User: The target is a DUF1659 domain-containing protein from Bacillaceae: MAASEMVTGRKLVVVLYEGKDTDGKDIFRNQTFNVKYNSDIQSMYDAAAAIASLCNGNLSRVETTVTSHLFND

The starting binder is a nanobody: EVQLVESGGGLVQPGGSLTLSCAASGFTSTPLYMAWYRQAPGKKRELVAGISIGGRKKYMDSVKGRFTISRDNAKNSVYLQMNSLRAEDTAVYYCATLYITRGPDGTRDAEFLWGQGTLVTVSS

In silico complex, binder last:
């Protein structure tokens, strides 16, 4: 028996810095999108930058997560 | 099927002008964002100009005042008017689109698509 993996999805997370609150703490806001699981890394970053340009705040970082089903055949 | 087709590239002398066009087809919704990027040999691809569905425009500093981006939402087309061209503007120019739809699970799906590029050469 051997375990295997089937990728079922990928998310792109655009983290925006929106400034400080009245206590001086940084405000971050996440925008999360589904993207094709096989998306190219450079294209995902460019998409995140484009999304950030449409939002208030500044692009702080870009994250991606992958979701998979695991099987034991 | 979604396709992006660029046109208008070519050879031009410094100080000259070119207009780039990009037609997007196969979308089920109007692209949220359309943009022009460029890549010179040995350099990273960089955003030149972007335009939102609502018509808000942004430009990289070195092209501000010389380049103008516009879009026609009815045709899903984006244009880049390039004036006062300089040797440093030599690059392959890529059209790009971002569109966002409702995914199968009710979440937002994002897709960022590129054209094949059109070469702009500015040479004396």
């Amino acid at each position: 028996m051997a375990a295997s993996e089937m990728v079922t999805g990928r998310k792109l997370v655009v983290v925006l810095y929106e400034g400080k609150d009245t206590d001086g703490k940084d405000i971050f806001r996440n925008q999360t999108f589904n993207v094709k699981y096989n998306s190219d890394i450079q294209s995902m970053y460019d998409a995140a930058a484009a999304i950030a340009s449409l939002c208030n705040g500044n692009l702080s970082r870009v994250e991606t997560t992958v979701t998979s089903h695991l099987f034991n055949d | 099927e979604v396709q992006l087709v660029e046109s208008g590239g070519g050879l031009v002398q410094p100080g000259g002008s070119l207009t780039l066009s990009c037609a997007a087809s196969g979308f089920t919704s109007t692209p949220l964002y359309m943009a022009w990027y460029r890549q010179a040999p040995g350099k990273k691809r960089e955003l030149v100009a972007g335009i939102s569905i609502g018509g808000r425009k942004k430009y990289m500093d070195s092209v501000k005042g010389r380049f103008t981006i516009s879009r026609d939402n009815a045709k899903n087309s984006v244009y880049l008017q390039m004036n006062s061209l300089r040797a440093e503007d030599t690059a392959v120019y890529y059209c790009a689109t971002l569109y966002i739809t409702r995914g199968p699970d009710g979440t937002r799906d994002a897709e960022f698509l590129w054209g094949q590029g059109t070469l702009v050469t500015v040479s004396s």

Where do they meet?

Reply: The nanobody's CDR3 loop pairs backbone to backbone with a target strand running from Q31 to N34, and reaches K36 in the loop beyond. CDR1, CDR3 and framework side chains also cover a helical stretch of the target, from S43 to L54. Numbering is sequential along each chain, not by an antibody scheme. All structures and binding effects here are computed, not measured.

User: Taking the start as the working design, what do R108Q and F112I do?

Reply: They are predicted to weaken binding. In CDR3, R108 hydrogen-bonds to target Q31, lies against F33 and pairs with the backbone of N34, while F112 rests on target D46 and A47. Both replacements are smaller and may lack the reach, but the mutant has no reliable pose, and neither swap can be singled out.

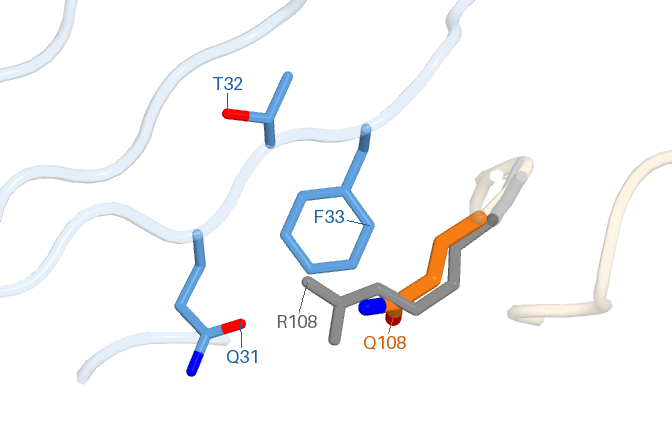
R108Q beside target Q31, T32 and F33, with the old side chain gray, the new one orange and target residues blue. Dashes in these pictures mark polar contacts in a single prediction; the text counts only contacts that most of the models share.

User: And F112I paired with D109L?

Reply: Predicted affinity is again lower. Leucine cannot make the side-chain hydrogen bond that D109, also in CDR3, can offer target N34. The new arrangement is uncertain, though F112I, shared by both mutants, comes under suspicion.

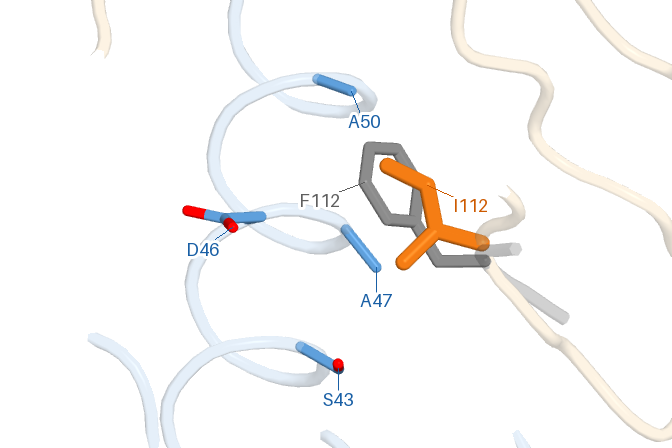
F112I near target S43, D46, A47 and A50.

User: How about K58S with A110S?

Reply: This mutant is far inferior by the score. K58 in CDR2 only grazes target S53, whereas A110 in CDR3 sits against target F33 and bonds to the backbone of N34. A polar hydroxyl may suit that snug spot poorly, but with paired swaps and no dependable structure, that is only an inference.

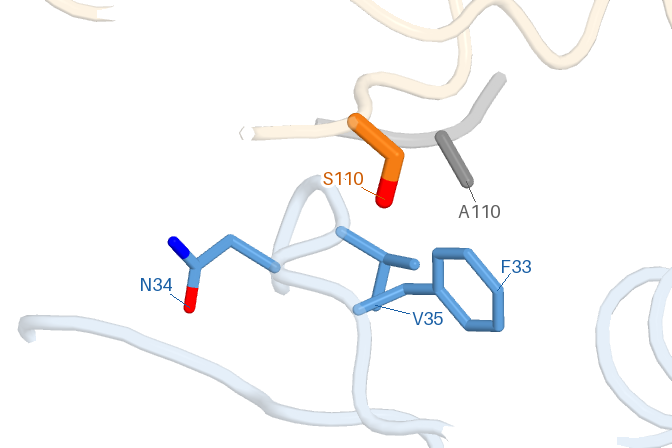
A110S with target F33, N34 and V35.

User: What happens with R56W and E111S?

Reply: Predicted binding is about the same, so neither is kept. In CDR2, R56 just brushes target L54, and tryptophan settles against S53 instead. In CDR3, serine gives up the salt bridge from E111 to target K36, and binder Y33 also loses touch with target L54. The gain and losses may cancel.

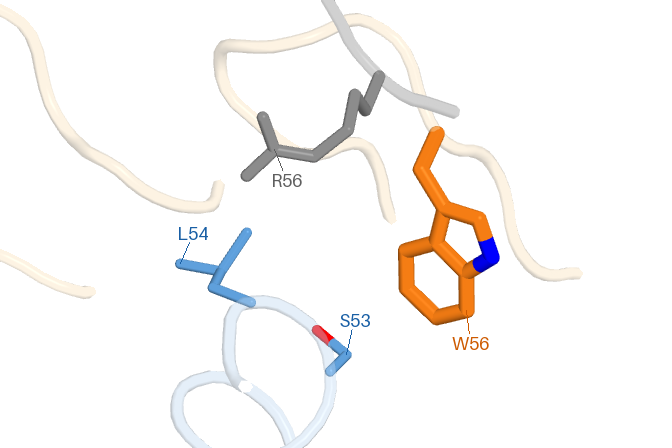
R56W next to target S53 and L54.

User: What does R108I do alone?

Reply: It is computed to be unfavorable. The mutant cannot be placed with confidence, but isoleucine has no polar group to replace arginine's hydrogen bond to target Q31. A hydrophobic side chain beside target F33 is apparently not enough.

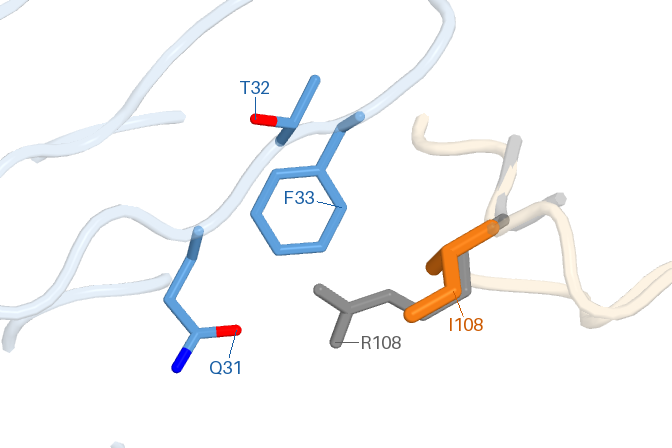
R108I alongside target Q31, T32 and F33.

User: And I100V together with D109T?

Reply: This mutant is predicted to bind more tightly and becomes the working design. Valine keeps isoleucine's contact from CDR3 to target F33, and threonine packs against target N34 where aspartate made a hydrogen bond. Threonine favors extended backbones, so it might steady the strand pairing, though the two swaps are not separated here.

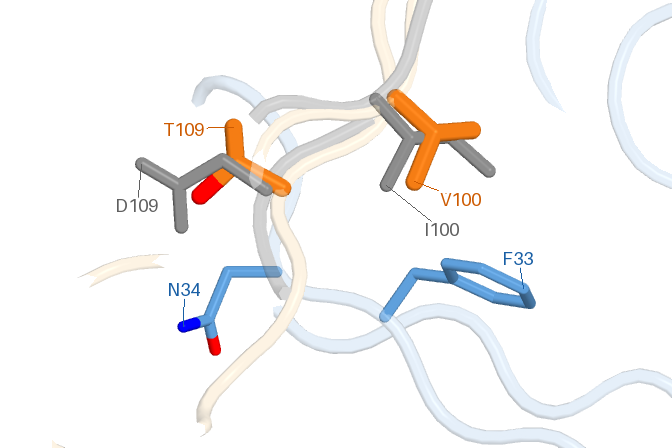
I100V and D109T with target F33 and N34.

User: From there, what about Y33A and L98I?

Reply: They are predicted to weaken binding greatly. Binder Y33 in CDR1 covers target A50 and L54, and L98 in CDR3 meets target A50 and I51. No trustworthy pose emerges, but removing a ring and moving a branch point could leave this hydrophobic helix face poorly covered.

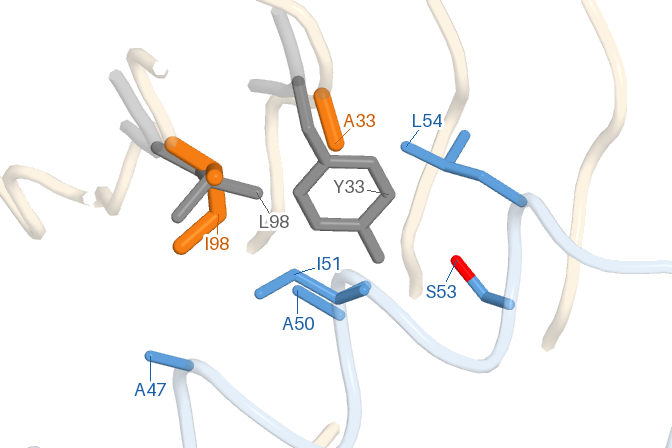
Y33A and L98I by target A47, A50, I51 and L54.

User: How do E111W and F112L fare?

Reply: The pair is inferior by the score. Tryptophan forfeits the salt bridge to target K36 and finds no lasting contact in return. Leucine still touches target D46 and A47, and framework Y37 gains contact with D46. The missing charge, the smaller side chain at binder position 112, or both could be responsible.

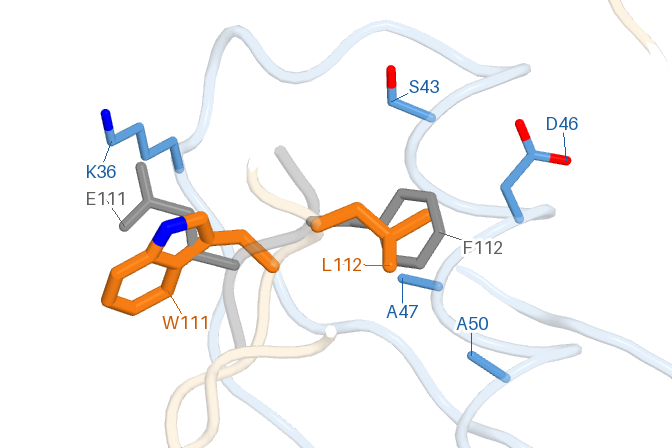
E111W and F112L with target K36, D46 and A47.

User: What about R108W?

Reply: The mutant is predicted to bind more weakly. Tryptophan retains the packing on target F33 and the backbone pairing with N34, even adding a backbone hydrogen bond to N34. However, arginine's bonds to target Q31 and, in this working design, the T32 backbone disappear, and binder T109 slips off target N34. This suggests that arginine's polar tip matters.

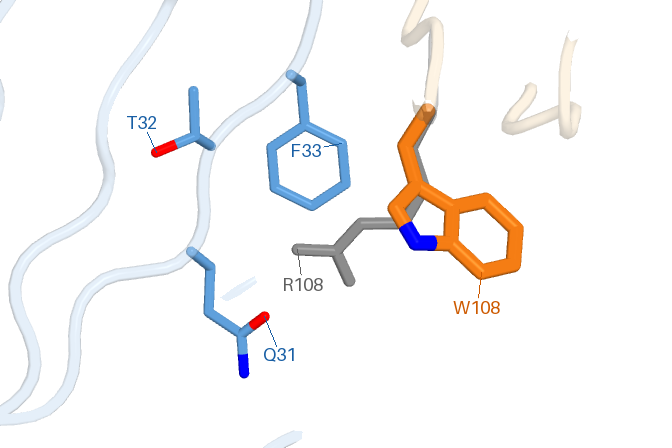
R108W beside target Q31, T32 and F33.

User: And R108N plus F112K?

Reply: Predicted affinity is much lower. Asparagine is polar but probably too short to span target F33 and reach Q31 as arginine does. Lysine might seem a partner for target D46, yet it removes the ring lying on D46 and A47. With the pose unresolved, these explanations are tentative.

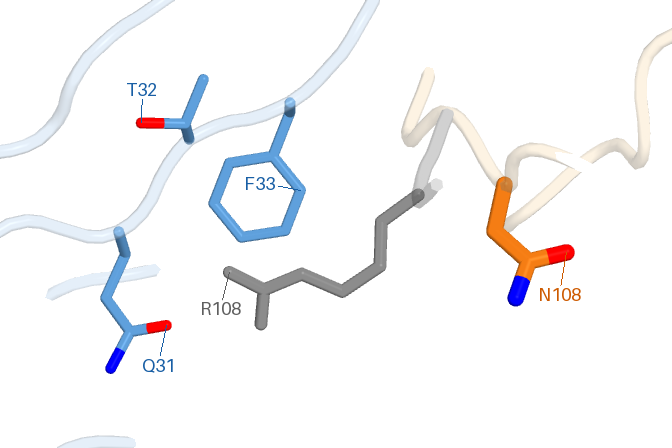
R108N laid onto the earlier design's pose, with target Q31, T32 and F33.

User: What does F112W do?

Reply: It is predicted to strengthen binding, and it joins the working design. Tryptophan keeps the contacts with target D46 and A47, extends onto S43 and hydrogen-bonds to the S43 backbone, which phenylalanine's ring cannot do. Nearby, binder Y37 gains a hydrogen bond to target D46, while binder L98 and E111 pack against target A47 and K36, respectively. Binder T109 and W114 lose their packing on target N34 and D46, apparently a smaller cost.

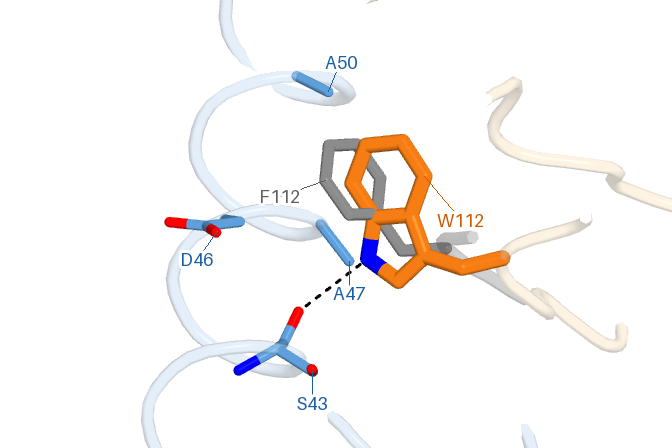
F112W against target S43, D46, A47 and A50.

User: How about K57T?

Reply: Predicted affinity is essentially unchanged, and K57 stays. Neither lysine nor threonine at this CDR2 position makes a persistent contact with the target, which fits the result.

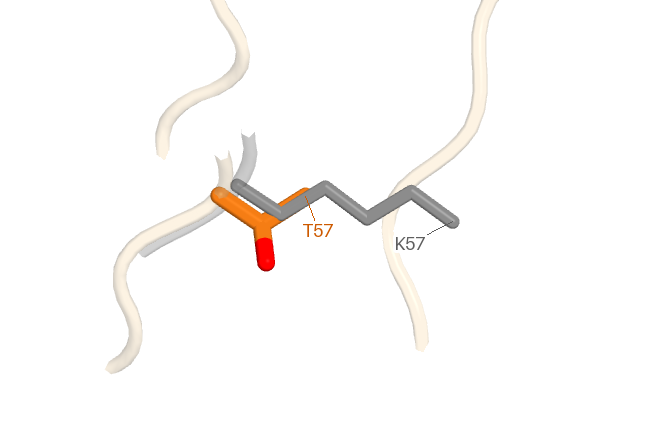
K57T, with no target residue close enough to be drawn.

User: What comes of V100I with G103N?

Reply: This mutant is superior by the score, and both swaps are carried forward. The restored isoleucine touches target F33, as valine does. In CDR3, G103 has no stable contact, and asparagine only skims target N34. Binder T109 regains its packing on target N34, while W112 loses its packing on target S43. Fuller coverage of F33 or a less flexible loop could help, but the contacts do not clearly explain the gain.

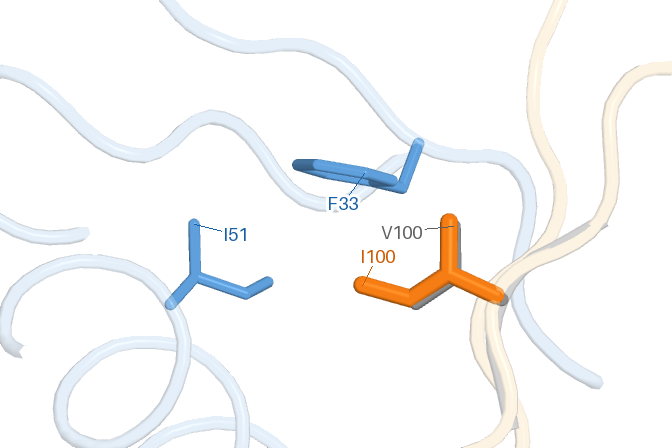
V100I near target F33 and I51.

User: And T107S?

Reply: It is computed to be roughly neutral, so the working design keeps threonine. Both residues hydrogen-bond from CDR3 to target N34, suggesting that threonine's extra methyl group contributes little.

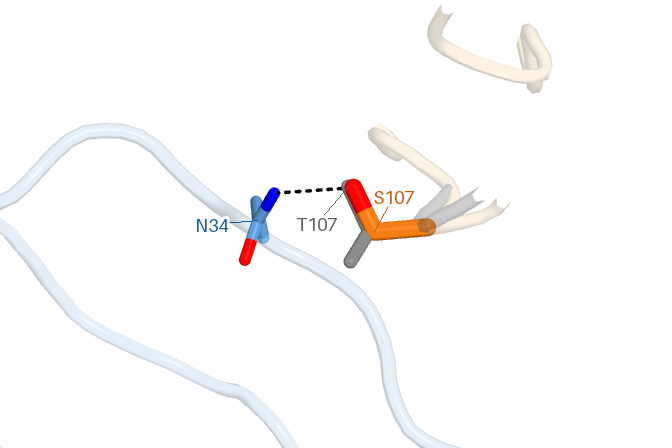
T107S next to target N34.

User: What about L32N and Y33M in CDR1?

Reply: They are computed to be strongly unfavorable. Asparagine still meets target L54, as leucine does, and methionine keeps tyrosine's contact with target A50 while adding L54. Binder R56, which rests on target S53 in the working design, loses that contact. Placing a polar amide against a hydrophobic leucine may be costly, but the largely preserved contacts do not account for so big a drop.

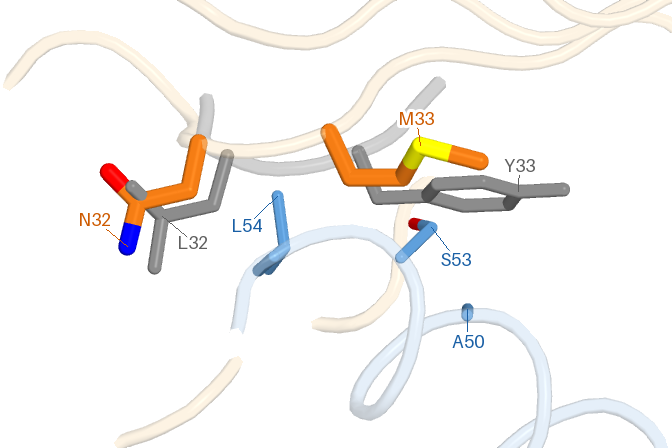
L32N and Y33M with target A50, S53 and L54.

User: How does Y33L do alongside T109L?

Reply: The mutant is predicted to bind far more weakly. Binder Y33 lies on target A50 and T109 on target N34, but where the leucines would sit is unclear. Every mutant lacking this tyrosine fares much worse, hinting that its ring suits the helix, although each carries another swap too.

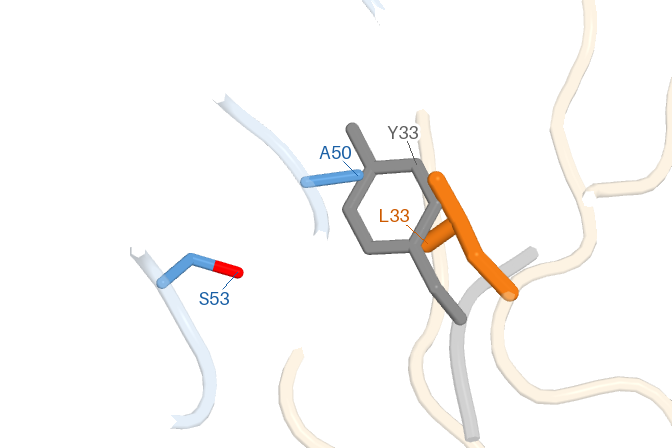
Y33L beside target A50 and S53.

User: And I100F with E111W?

Reply: Predicted affinity is far lower. Phenylalanine may be too bulky where isoleucine or valine fits against target F33, and tryptophan cannot replace the salt bridge from E111 to target K36. There is no convincing pose to show which matters more.

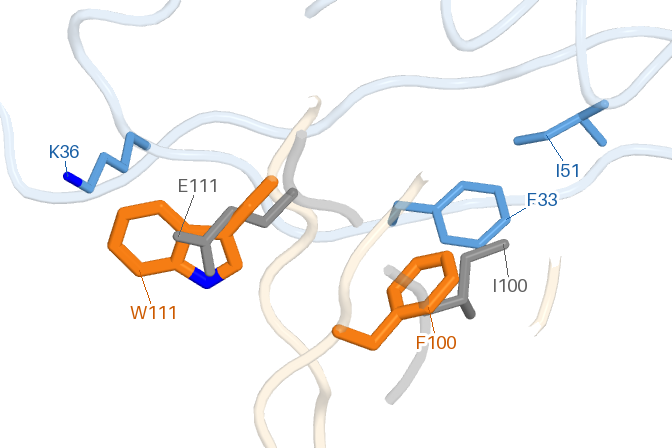
I100F and E111W with target F33, K36 and I51.

User: Which design comes out best overall?

Reply: The working design carrying G103N, D109T and F112W, with I100 as it is at the start. It is predicted to bind far more tightly than the starting nanobody, and its interface is modelled with confidence.

Its sequence is: EVQLVESGGGLVQPGGSLTLSCAASGFTSTPLYMAWYRQAPGKKRELVAGISIGGRKKYMDSVKGRFTISRDNAKNSVYLQMNSLRAEDTAVYYCATLYITRNPDGTRTAEWLWGQGTLVTVSS

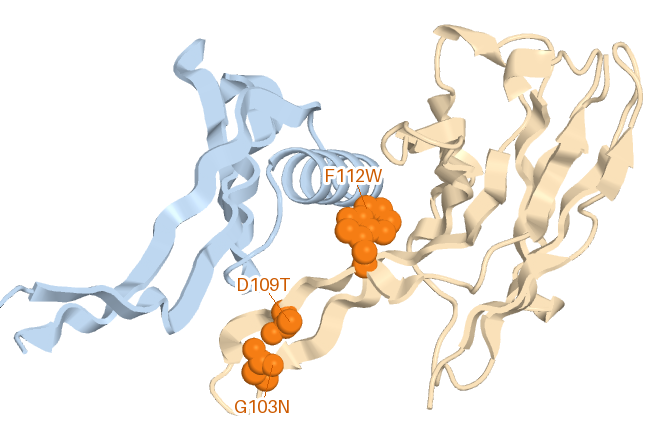
The whole final complex, with the target pale blue, the binder pale orange and side chains that differ from the start as orange spheres.

User: So what does this target want from a binder?

Reply: Along the target strand, the predictions favor a CDR3 that pairs with the N34 backbone and surrounds F33. That means arginine at binder position 108, long and polar enough to reach target Q31, and probably a small alanine at 110 and an aliphatic residue at 100. Threonine or serine serves at 107. Binder T109 and N103 belong to favorable pairs, so their individual worth is unknown. Binder E111 complements target K36, though one mutant loses that bridge with no net change.

On the target helix, the clearest preference is for tryptophan at binder position 112, covering target D46 and A47 while bonding to the S43 backbone. Binder L32, Y33 and L98 supply hydrophobic cover for target A47, A50, I51 and L54, and binder Y37 and R56 add hydrogen bonds to target D46 and S53.

The predictions disfavor hydrophobic replacements for binder R108. Less certainly, because the evidence comes from paired swaps, they also argue against losing the binder's aromatic rings at 33 or 112, putting polar side chains at 32 or 110, and adding bulky rings at 100 or 111.